# Shaping a helical minibinder against a DUF4224 protein

The target is a DUF4224 domain-containing protein from unclassified Betaproteobacteria.

Target sequence: MAAVRTELLPAELESLRRLTLGTAKRRIPAEHGAKLVRCGFAKDQAGVLIITIRGHAKLAFEITRSSWFATPV

Its binding site is mainly helical, and the starting binder is an 87-residue miniprotein with three helices.

Starting sequence: SIEEIEKEIQKIFEAPVPEEDINDESAPGLKAAIISRLEKLIKLLKKLIKAIRKSNLSKKEKRRKIKRLRKMIKNRKMHLKRIKAMN

Predicted structure:
Amino acid sequence: MAAVRTELLPAELESLRRLTLGTAKRRIPAEHGAKLVRCGFAKDQAGVLIITIRGHAKLAFEITRSSWFATPV
Amino acid sequence: SIEEIEKEIQKIFEAPVPEEDINDESAPGLKAAIISRLEKLIKLLKKLIKAIRKSNLSKKEKRRKIKRLRKMIKNRKMHLKRIKAMN
């Protein structure tokens, strides 16, 4: 059971999304921040988490299978 | 056709993110590849809107589908703009 590909739980995705917002709205659980850095979706610069290009890509491509293809009504 | 465009969009969502490797380097090639894929997605979403407008769907269904697609495009354009500004 290889954890080669790290998926984000909904709460972790929300935390990643918060990193795209203004500073006052960027508070996230410390464990989410650690995971986002480990996965390469964020980096720690002088105590501040900064979303990476891969983080933006994750948000941009993560959406929608449930919303796009499994939206019956 | 709508179905063909939807298949192309599905392939983009199903493909692994190009840099699934753990050791991300901010190499210019990585940034360019992500920008290219995101631009392709946006083009396909716009193409889908055009195809829906030409379809035999009801006006209500067209409006609903197009509204959702426009939100998807707006969000992806925001990410694209930020990625292009990084560096």

Most of the site lies between target I53 and F69. Binder helix 1 meets target F61, W68 and F69, helix 2 reaches from target I53 to W68, and helix 3 runs past target W68, T64, A60 and H56. All structures and effects on binding here are computed rather than measured, so they may be mistaken.

## The first loop and the aromatic face

The first candidate, D21N, is predicted to be harmful. In the binder's first loop, D21 only grazes target R54, and asparagine makes no lasting contact. Removing a negative charge near that arginine may cost some attraction, though binder H79 also loses its hydrogen bond to target H56. The starting design remains the baseline.

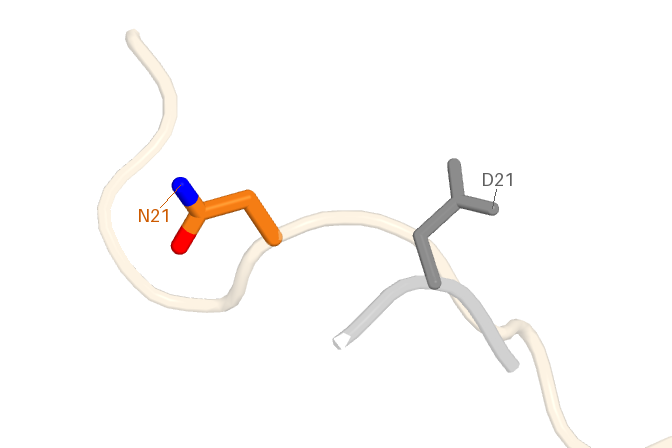
D21N, with the old binder laid onto the new pose, the old side chain gray and the new orange; target residues, blue in close-ups, are too distant to appear. Each close-up shows one of several predicted models, with close polar atoms joined by dashes; the text follows the consensus of the predictions, so the two can differ.

F13L+L38F is predicted to be very harmful. On helix 1, F13 lies against target F61, I63 and F69, whereas leucine meets T64 and W68. On helix 2, the new F38 keeps target F61 and adds A60, but binder I12 and L41 lose F61. The packing around that ring seems disturbed, and either substitution could be responsible.

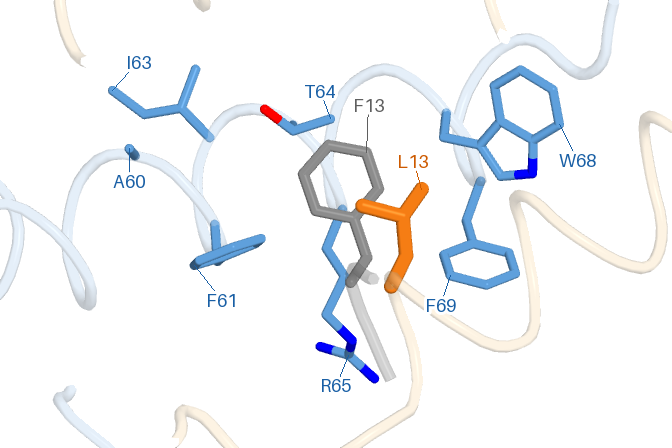
F13L among target F61, I63, T64, W68 and F69.

L41F, on helix 2, also comes out as harmful in the prediction. Leucine touches target F61, while phenylalanine goes to T64, and binder F13 loses F61 too. The larger side chain probably fits this space less well.

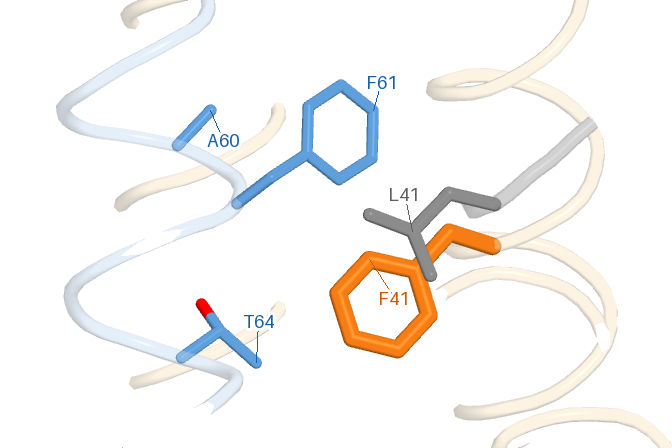
L41F beside target A60, F61 and T64.

A15L is predicted to be helpful and enters the baseline. Neither side chain at this loop position holds a contact with the target, but nearby binder V17 now settles against target R54, A57 and K58. The benefit therefore looks indirect, perhaps through the way the loop sits.

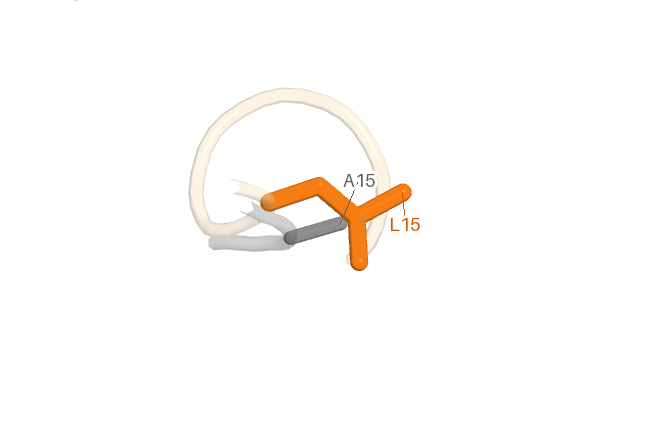
A15L, with no target residue near enough to draw.

Further along the loop, E19F+D24N is predicted to be harmless but brings no gain, so it is left behind. E19 trades its packing and salt bridge with target R54 for a backbone hydrogen bond from phenylalanine, and binder V17 loses R54. Position 24 stays free of the target. That salt bridge appears dispensable here.

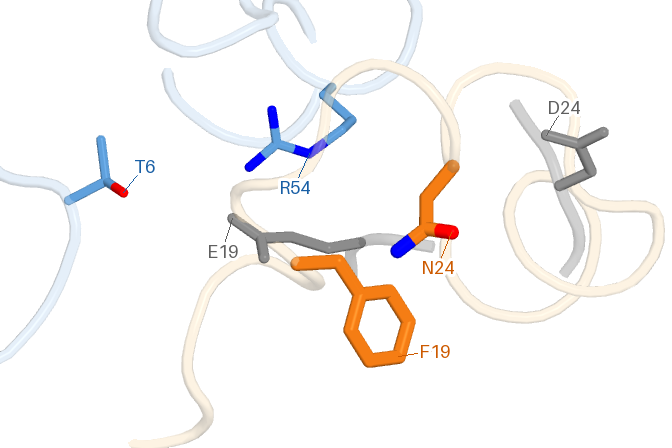
E19F+D24N with target T6 and R54.

## Helix 3 along the target helix

For K65R+R76L+H79F, all on helix 3, the predicted effect is helpful, and this candidate becomes the baseline. R76 reaches the backbone of target A60 with a hydrogen bond; leucine gives that up and rests against A60 and T64. F79 loses the histidine's hydrogen bond to target H56, keeps L59 and A60, and adds I63. Binder position 65 loses a faint touch on target W68.

Nonpolar side chains plausibly suit this largely hydrophobic patch, where burying polar groups carries a cost. The pose also shifts, however, and no single substitution can take the credit.

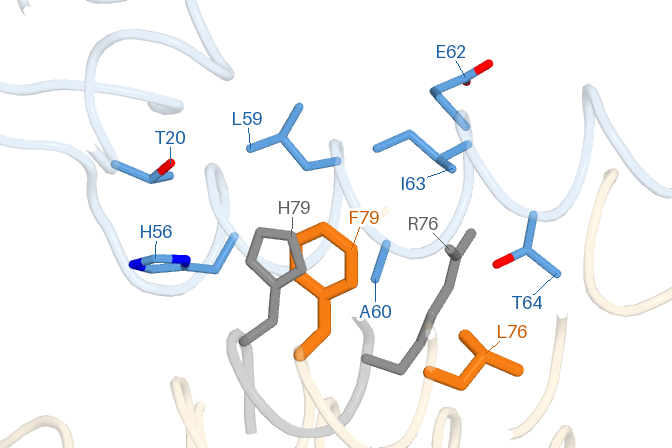
R76L+H79F facing target H56, L59, A60, I63 and T64.

Near the end of helix 3, I83T is predicted to be harmful. Isoleucine leans on target H56, while threonine hydrogen-bonds to it and touches I53. The new bond apparently does not repay the loss of hydrophobic bulk.

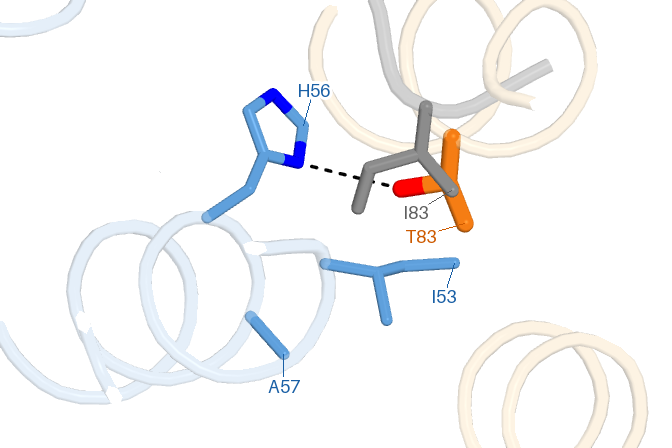
I83T next to target I53, H56 and A57.

## Helix 1 and the loops

Q10E+S26N is predicted to be helpful, and both substitutions are carried forward. On helix 1, glutamate retains glutamine's contacts with target W68 and F69 and adds a hydrogen bond to W68. Loop position 26 has no stable contact before or after. Elsewhere, binder I12 regains target F61, and binder V17 forms a backbone hydrogen bond to target R54. A carboxylate is a good acceptor, which makes E10 an appealing explanation, but it is never tested alone.

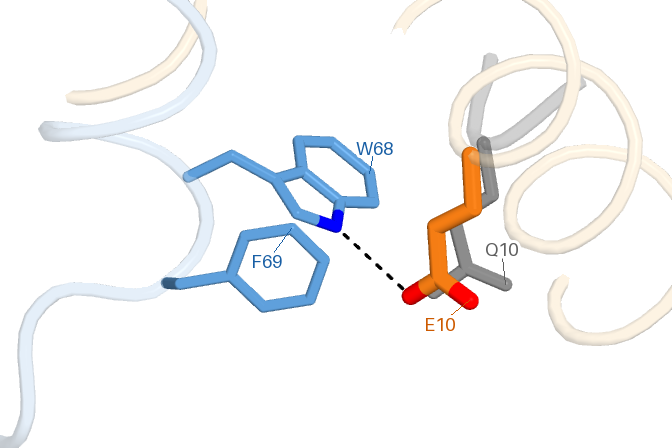
Q10E alongside target W68 and F69.

The prediction for I9V+P16L+M86S is strongly harmful. V9 still meets target W68, but loop residue 16 moves from target A3 and V4 to F61. At the binder's tail, serine keeps target I53 and loses H56. Binder V17 also lets go of target R54 and K58, so proline's rigidity may have been holding the loop in place, although the other substitutions could contribute.

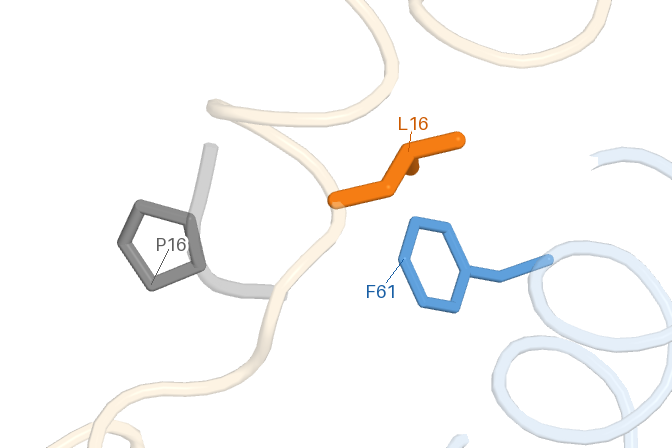
P16L near target F61, with the old binder laid onto the new pose.

I9T+F13W+E19Y is likewise predicted to be very harmful. T9 stays on target W68, and W13 keeps target T64, R65 and W68 while adding F69 and a backbone hydrogen bond to R5. Y19 exchanges the salt bridge with target R54 for a backbone hydrogen bond and broader packing. These gains make the result hard to read, though binder I12 loses target F61 and binder V17 again loses target R54.

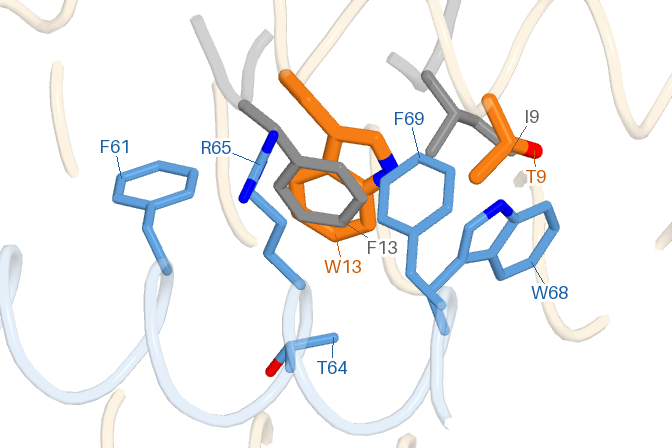
I9T+F13W with target F61, T64, R65, W68 and F69.

## The faces of helices 2 and 3

L38R+L76F is predicted to be severely harmful. In the baseline, L38 touches target F61 and L76 touches target A60 and T64. The candidate cannot be placed reliably on the target, so its contacts are unknown. A charge beside hydrophobic packing and an oversized ring are both possible causes.

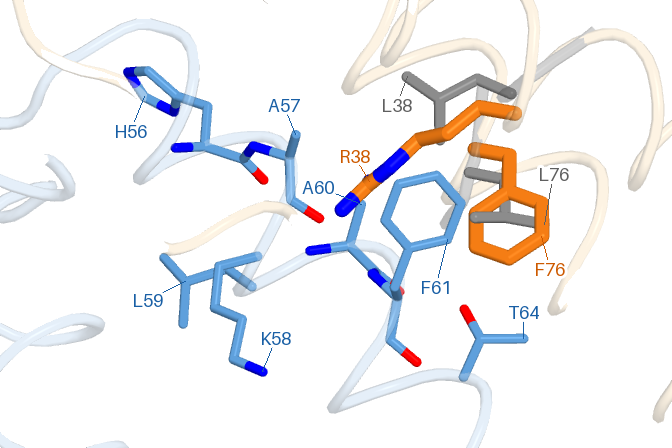
L38R+L76F laid onto the earlier design's pose, near target A57, A60, F61 and T64.

R68V, on helix 3, is predicted to be harmless, leaving the baseline unchanged. Arginine's hydrogen bonds to the backbone of target S67 and W68 give way to a valine contact with T71. Binder R64 picks up a bond to the backbone of target P72, which may offset the loss.

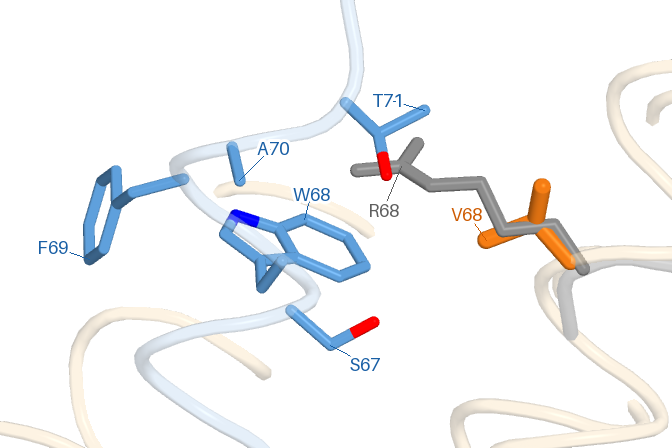
R68V by target S67, W68 and T71.

A large harmful effect is predicted for E14K+R82Q+I83M. Reversing the charge on helix 1 removes E14's salt bridge with target R65. On helix 3, Q82 loses arginine's glancing contacts with target T20 and H56, and M83 keeps target I53 and H56 but loses A57. Both electrostatics and fit may suffer, in unknown proportions.

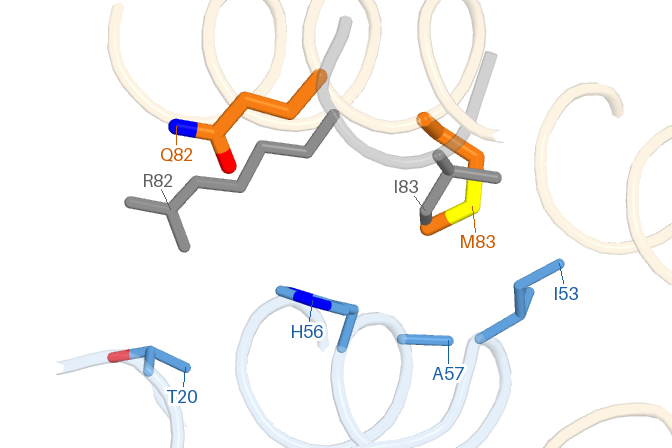
R82Q+I83M with target T20, I53, H56 and A57.

L76F+M86I is also predicted to be very harmful. At the tail, isoleucine retains methionine's contacts with target I53 and H56. F76 keeps target T64 but loses A60, and neighbouring binder F79 loses target I63. This suggests that a ring crowds position 76, which fits both candidates containing L76F, though neither isolates it.

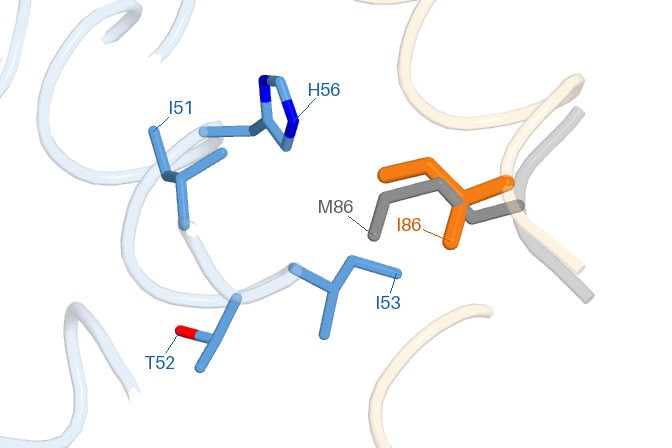
M86I beside target T52, I53 and H56.

With R68L, the prediction is harmless and essentially neutral, so R68 stays. Leucine loses the bonds to the backbone of target S67 and W68 and makes no stable contact in return. Together with R68V, this suggests those bonds contribute little and need no compensation.

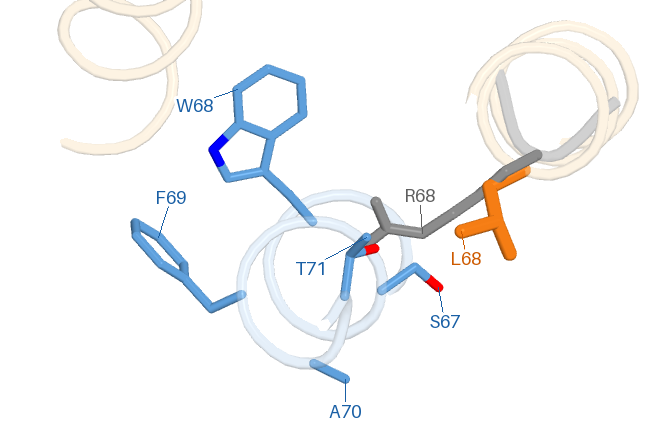
R68L near target S67, W68 and T71.

E25Y+R37F is predicted to be harmful. In the loop, E25 has no lasting contact and tyrosine merely brushes target G40. On helix 2, phenylalanine meets target F61 as arginine did. The cost may lie elsewhere, since binder I12 loses target F61 and binder V17 loses target R54, despite added contacts from binder F13 and F79.

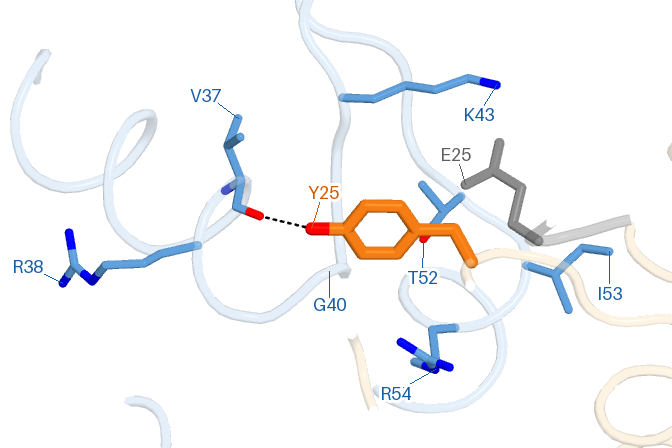
E25Y with target residues including G40, I53 and R54.

## The assembled interface

The best design is the baseline established by Q10E+S26N. It carries Q10E+A15L+S26N+K65R+R76L+H79F, is predicted to be far better than the start, and has a confidently modelled interface.

Final sequence: SIEEIEKEIEKIFELPVPEEDINDENAPGLKAAIISRLEKLIKLLKKLIKAIRKSNLSKKEKRRRIKRLRKMIKNLKMFLKRIKAMN

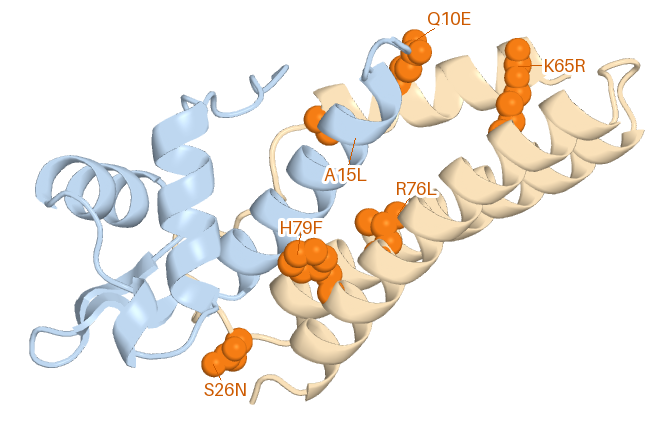
The final complex, with the target pale blue, the binder pale orange and side chains that differ from the start as orange spheres.

The predictions favor a closely fitted hydrophobic face along the target helix. On binder helix 3, that means a medium aliphatic residue at 76 against target A60 and T64, an aromatic at 79 against L59, A60 and I63, and isoleucine at 83 against I53, H56 and A57. Binder I12, R37, L38 and L41 surround target F61, while binder I9 and F13 cover target W68.

Around that face, the favored design has glutamates at 10 and 14, partnering target W68 and R65, and a loop containing L15 and P16 that lays V17 against target R54. Binder position 68 is tolerant.

The predictions argue against a larger ring at binder position 41, a small polar residue at 83 and neutralizing D21. Less directly, because the substitutions come in groups, they discourage bulk at 38 or 76, charge at 38, and replacing F13, E14 or P16. New contacts seem to be worth little when they come at the expense of packing around target F61 or the loop's hold on target R54.